Point mutations in a minibinder against a YlbF family regulator

The target was a YlbF family regulator from Eubacteriales, with this sequence: MAIYETATKLANEIKSSKEYTQFKKYMQEVKKDPECEKLLTEYKLNQVKIQNFMVNDQKEQKRNSVKFESLKKKVFNNKKLSRYLNSEQQFTSMMAHINQILSQAVENDYK

The starting minibinder had this sequence: SNFFLVLRLLKELGENGFDPEFLRSAARELRQAADKGEDADALRKIADLFDRIADAAERGDQDEKDRLAFELVKEMVIFKLNQ

Predicted structure:
Amino acid sequence: MAIYETATKLANEIKSSKEYTQFKKYMQEVKKDPECEKLLTEYKLNQVKIQNFMVNDQKEQKRNSVKFESLKKKVFNNKKLSRYLNSEQQFTSMMAHINQILSQAVENDYK
Amino acid sequence: SNFFLVLRLLKELGENGFDPEFLRSAARELRQAADKGEDADALRKIADLFDRIADAAERGDQDEKDRLAFELVKEMVIFKLNQ
């Protein structure tokens, strides 16, 4: 079927893209560095905590914000992590754009 | 595409937080992917964590919810990095 052949070609082009290959490369550099891996985990956890804890206690909200900003500075001052996170964002933006193209094409037909 | 599934779920976890309906839906998605065989053990482990957090949230066990949230994020980051 031509549609599935086209989808396979798109998947192959995604995997050969600079966005994907750089993301995978920098991901391996972080994986090889346990300190970076731990710091990345702390960063992601604190993002989730901020989104999930609408704390009415202004003192705790301030402490969490200060801690997160300090962690964010530490993460983005780390060269391996900053390159990884930037490449992750570029890759996810590319995928979001591809998904938007597909969704808008089909969605317009169903209006 | 288990990589894309986990990447999306990690993003949605940041957006939806610990809403039990989301957590249960995520667990079902991960188990459906695990049934295809690829990465099955890792995906089932992550799915179990999603369900256990939902259980803790429903019974109001904040300490267990926080402990499991750390484990979940750790496992999802490790899974993503191993892809």

All structures and outcomes described here came from computational prediction, and none was measured in an experiment.

The first design changed Ala69 to Tyr in helix 4 of the binder. The starting design, its parent, could not be placed reliably on the target, so Ala69 had no assignable contacts. Predicted binding was reduced. The mutant also lacked a defined pose, which left the loss unexplained, and the mutation was dropped.

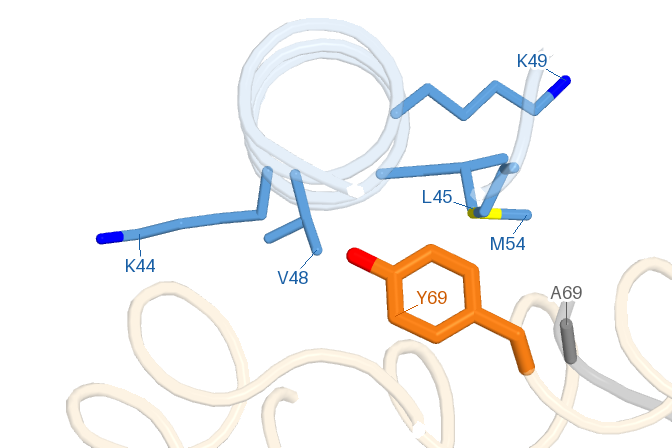
Binder Ala69 (gray) to Tyr (orange), with target residues Lys44, Leu45, Val48, Lys49 and Met54 in blue. Dashes in these pictures mark polar contacts in a single prediction; a bond that most other predictions lack is treated as absent in the text.

The second design changed Leu5 to Asn in helix 1, replacing a hydrophobic side chain of unknown contacts with a polar one. Predicted binding was essentially unchanged. The binder's placement remained uncertain, and the parent was retained.

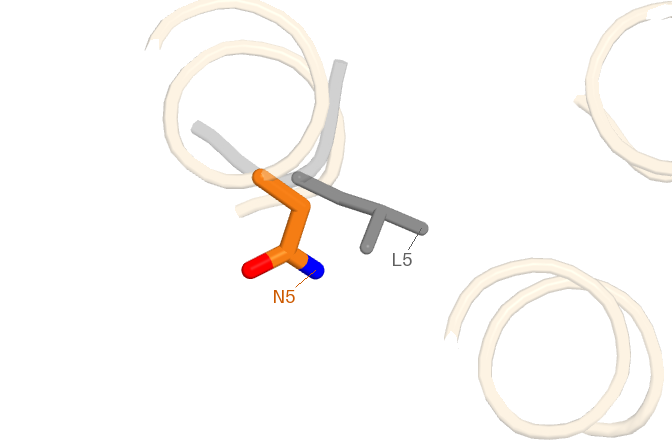
Binder Leu5 to Asn, with no target residue near enough to be drawn.

Also in helix 1, Phe3, whose partners were likewise unknown, was mutated to His. This design was a poorer predicted binder. Histidine is smaller and more polar than phenylalanine, but with neither design docked reliably, no particular interaction could be blamed. Phe3 was kept.

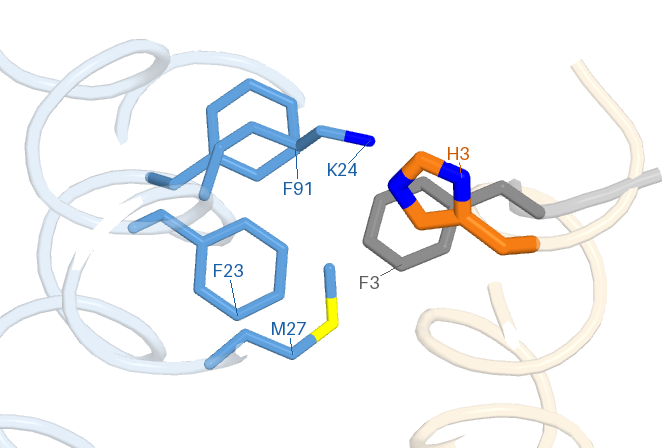
Binder Phe3 to His, near target Phe23, Lys24, Met27 and Phe91.

Lys74 to Thr shortened a helix 4 side chain and removed its positive charge, again with no trustworthy contacts for the old residue. Predicted binding was reduced. The mutant gave no dependable structure from which to infer a cause, and the starting design remained the parent.

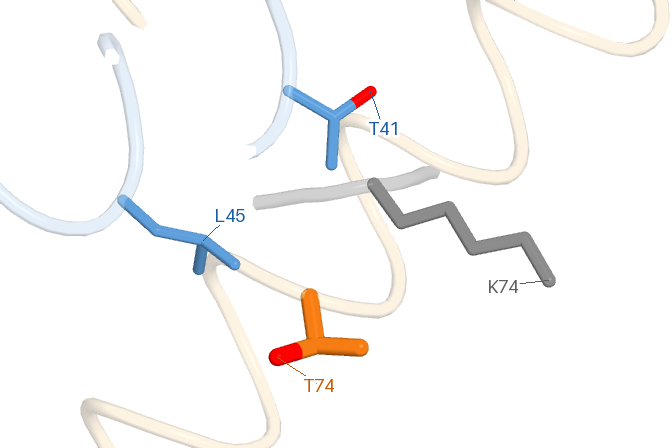
Binder Lys74 to Thr, beside target Thr41 and Leu45.

The next design changed Phe70 to Ala, removing from helix 4 an aromatic ring with no established partner. It was a better predicted binder. The complex now had a well-defined pose, in which Ala70 rested against Leu45 on a target helix. The ring had probably been too bulky to let the helices approach closely, whereas a methyl group fitted between them. This design became the parent.

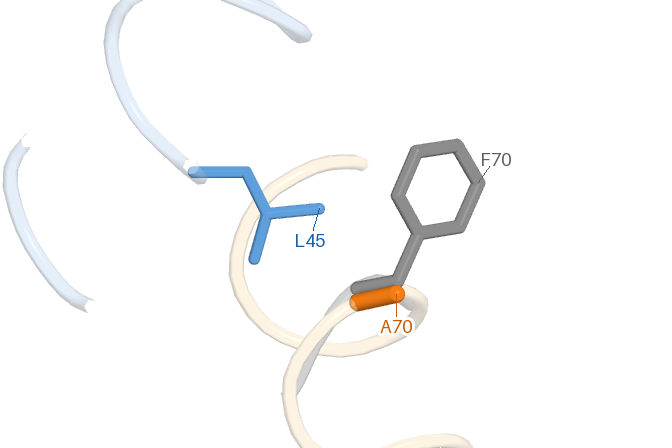
Binder Phe70 to Ala, beside target Leu45.

Ala69 to Tyr was then made in the new parent, where Ala69 only grazed target Leu45. Predicted binding was reduced. Tyr69 lay against target Val48 and formed a hydrogen bond with target Asn52, but binder Leu13 lost its own contact with Val48. The large ring may have displaced helix 1 from that spot, costing more than the new interactions supplied. The mutation was discarded.

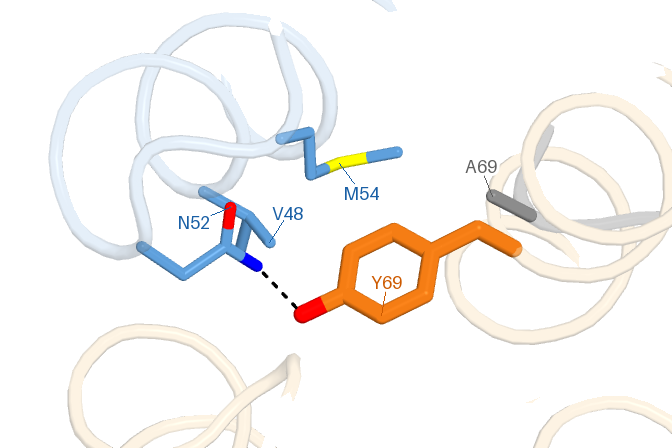
Binder Ala69 to Tyr, with target Val48, Asn52 and Met54.

One turn along helix 4, Val73, which packed against target Lys44 and Leu45, was mutated to Ala. The result was a much poorer predicted binder that could no longer be positioned with confidence. The branched valine probably filled space beside the leucine and the hydrocarbon stem of the lysine, which alanine was too short to reach. Val73 was retained.

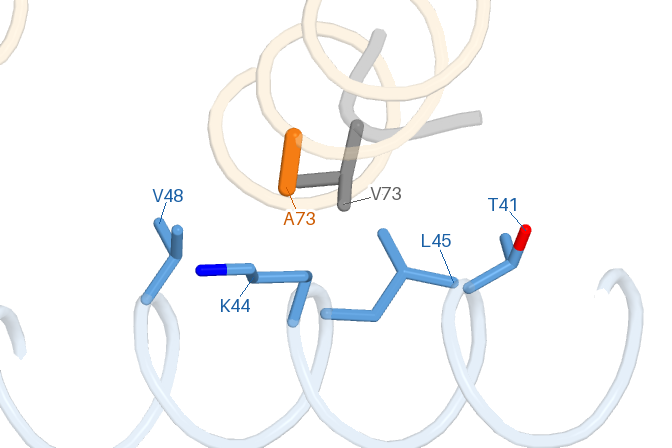
Binder Val73 to Ala, among target Thr41, Lys44, Leu45 and Val48.

In helix 1, Leu13 to Tyr replaced a residue that leaned on target Val48. Predicted binding stayed about the same. Tyr13 preserved that contact, suggesting that an aromatic ring could cover the valine about as well as leucine did. The parent was left as it was.

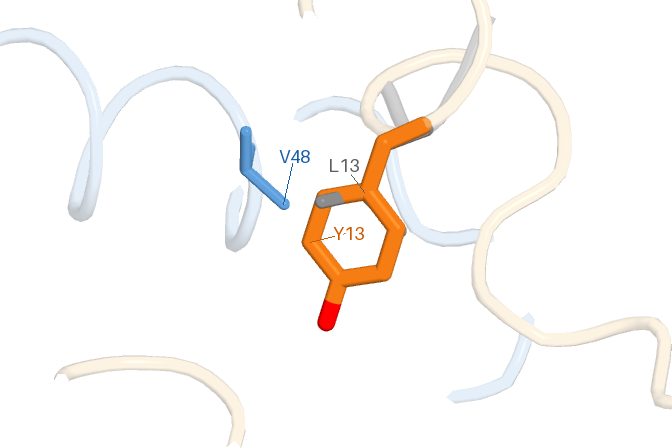
Binder Leu13 to Tyr, next to target Val48.

Val77 to Tyr altered a helix 4 residue that sat against target Leu40 and Lys44. Predicted binding was sharply reduced, and the complex lost its defined arrangement. Those target residues lie one helical turn apart, and the space beside them probably accommodated a compact valine but not a long, rigid ring. The mutation was not kept.

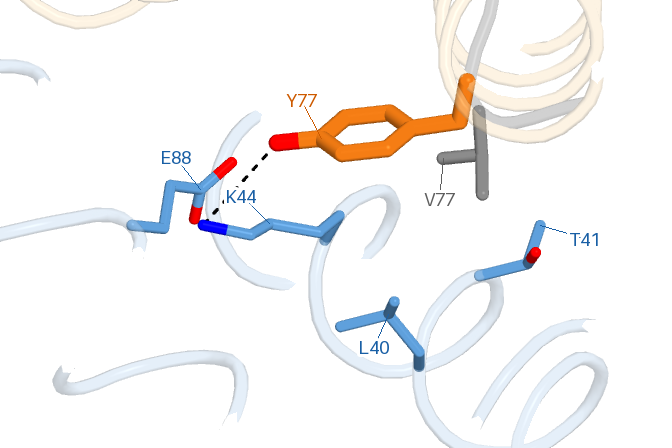
Binder Val77 to Tyr, with target Leu40, Thr41, Lys44 and Glu88.

Near the start of helix 1, Phe4 was mutated to His. In the parent, its ring contacted target Phe91 and Met95. The design was a far poorer predicted binder, with no reliable placement. An aromatic ring and a methionine form a nonpolar surface, which probably offered little compensation for burying the polar nitrogens of histidine. Phe4 stayed in the parent.

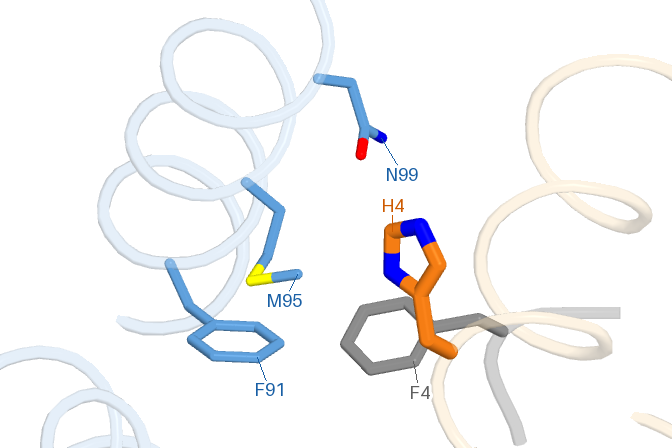
Binder Phe4 to His, near target Phe91, Met95 and Asn99.

Another design changed Ala69 to Leu, at the helix 4 position where alanine made only marginal contact with target Leu45. Predicted binding was greatly improved. Leu69 packed against both Leu45 and Val48 of the target, and binder Leu13 still reached Val48. Leucine appeared long enough to cover this hydrophobic patch while, unlike tyrosine, leaving room for helix 1. This design, carrying Leu69 and Ala70, became the parent.

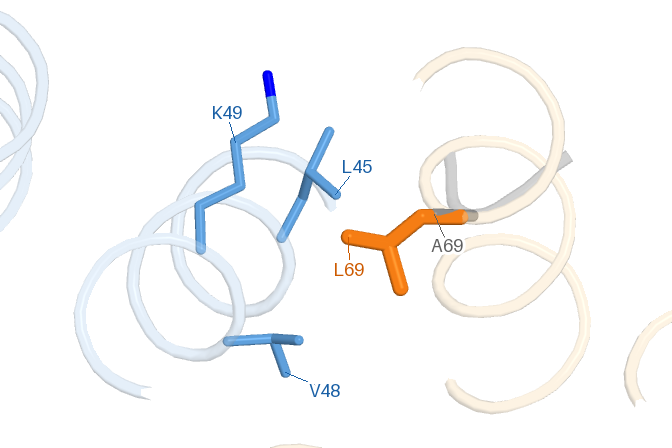
Binder Ala69 to Leu, with target Leu45, Val48 and Lys49.

In that background, Leu13 to Val shortened the helix 1 side chain that touched target Val48. The mutation strongly reduced predicted binding. Val13 made no consistent contact with the target, and binder Leu69 also lost its packing against target Leu45. Since tyrosine had been tolerated in the previous parent, position 13 seemed to need reach as well as hydrophobic character, and a short residue may have let the neighboring interface shift. Leu13 was retained.

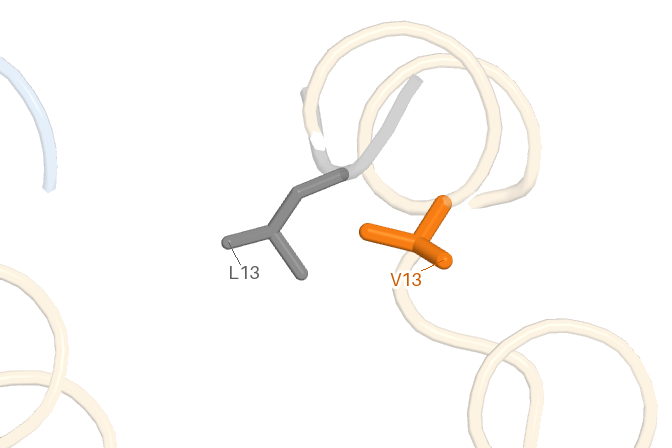
Binder Leu13 to Val, with the parent binder superimposed on the new pose and no target residue close enough to show.

The adjacent Gly14, which lightly brushed target Gln51 and Asn52, was mutated to Glu. This gave a poorer predicted binder, even though Glu14 formed a salt bridge with target Lys44 and contacted target Val48. The new contacts did not explain the loss, though the cost of partly burying a carboxylate may have outweighed them. The parent kept Gly14.

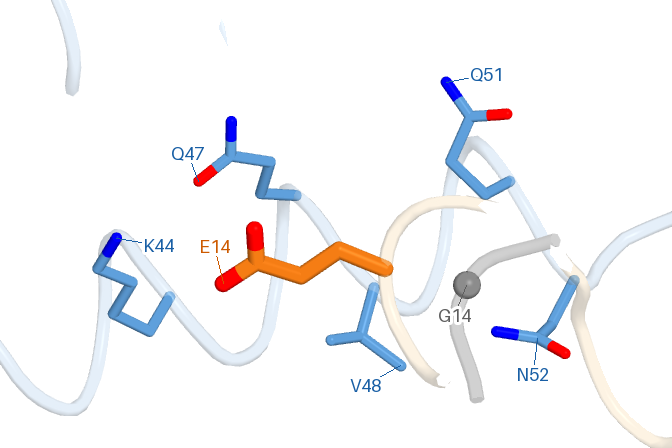
Binder Gly14 to Glu, with target Lys44, Gln47, Val48, Gln51 and Asn52.

Toward the end of helix 4, Leu81 to Trp replaced a residue nestled among target Val30, Glu37 and Leu40. Predicted binding was greatly reduced, and the binder's position became uncertain. These target side chains probably enclosed a recess that suited leucine but could not admit the broad indole ring. The mutation was set aside.

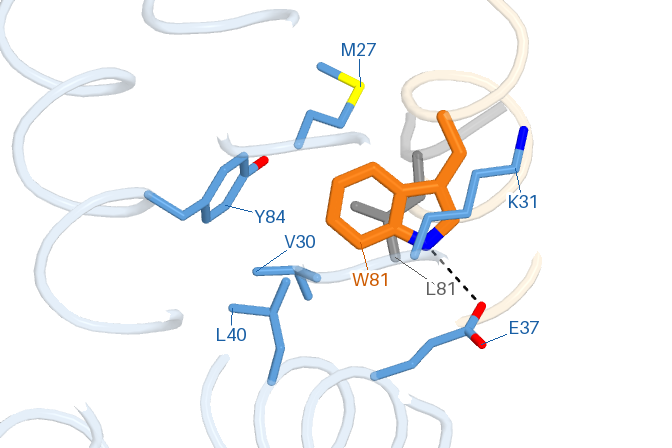
Binder Leu81 to Trp, among target Met27, Val30, Lys31, Glu37, Leu40 and Tyr84.

Phe3 to Tyr added a hydroxyl to a helix 1 ring that, in the current parent, lay against target Phe23. Predicted binding was improved. Tyr3 kept that contact, also packed against target Met27 and Glu88, and formed hydrogen bonds with target Tyr84 and Glu88. Elsewhere, binder Leu7 gained contact with target Glu88, and binder Leu10 with target Lys44. Tyrosine probably suited this mixed site because its ring covered nonpolar surface while its hydroxyl reached polar partners. The shorter histidine, tried in the starting design, may have been unable to do both. The Tyr3 design became the parent.

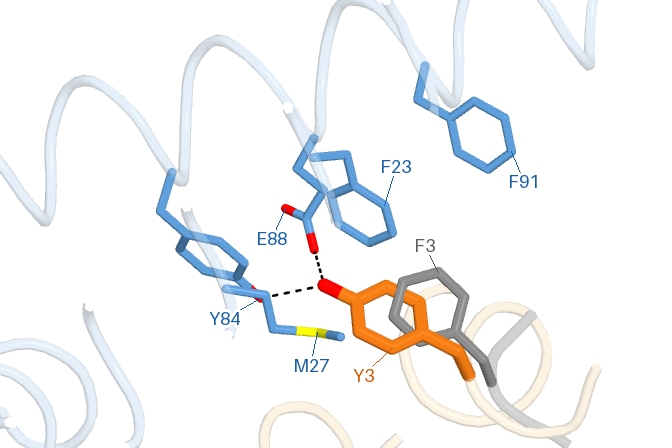
Binder Phe3 to Tyr, with target Phe23, Met27, Tyr84, Glu88 and Phe91.

Val73 to Ser put a small polar residue in helix 4 where valine met target Lys44 and Leu45. The design was a much poorer predicted binder and had no dependable pose. As with alanine, lost hydrophobic packing was the likely cause, and the hydroxyl apparently offered no substitute. The parent was retained.

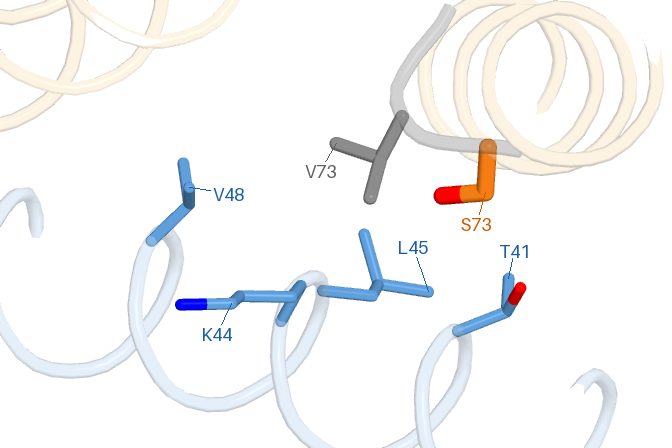
Binder Val73 to Ser, superimposed on the parent's pose, with target Thr41, Lys44, Leu45 and Val48.

The best design overall combined Phe3 to Tyr, Ala69 to Leu and Phe70 to Ala. It was a far better predicted binder than the starting design, and its interface was modelled with confidence.

Its sequence was: SNYFLVLRLLKELGENGFDPEFLRSAARELRQAADKGEDADALRKIADLFDRIADAAERGDQDEKDRLLAELVKEMVIFKLNQ

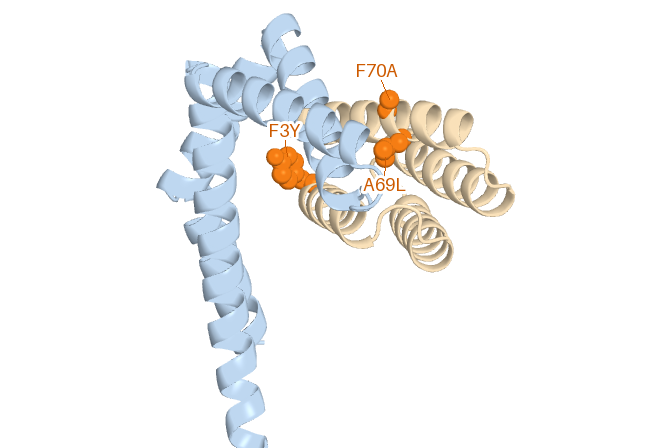
The whole final complex, with the target in pale blue, the binder in pale orange and side chains that differ from the start as orange spheres.

Taken together, the predictions favored a largely hydrophobic face, formed by binder helices 1 and 4 and closely matched in size to the target's helical surface. On helix 4, they favored leucine at position 69 over target Leu45 and Val48, a small alanine at 70 against Leu45, compact valines at 73 and 77 along Leu40, Lys44 and Leu45, and leucine at 81 beside Val30, Glu37, Leu40 and Tyr84. On helix 1, they favored tyrosine at 3 for both packing and hydrogen bonding, a nonpolar ring at 4 against target Phe91, and a side chain at 13 long enough to reach target Val48, either leucine or tyrosine. Polar contacts bordered this face, including a salt bridge from binder Lys80 to target Glu88 and a hydrogen bond from binder Asn82 to target Lys31, although neither binder residue was varied.

The predictions disfavored bulky aromatic residues at binder positions 69, 70, 77 and 81, shorter side chains at 13 and 73, histidine at 3 or 4, and glutamate at 14. Threonine at 74 was also disfavored, though only assessed without a reliable pose. An added hydrogen bond or salt bridge did not by itself ensure improved predicted binding, and the polar addition that was favored left the existing hydrophobic packing in place.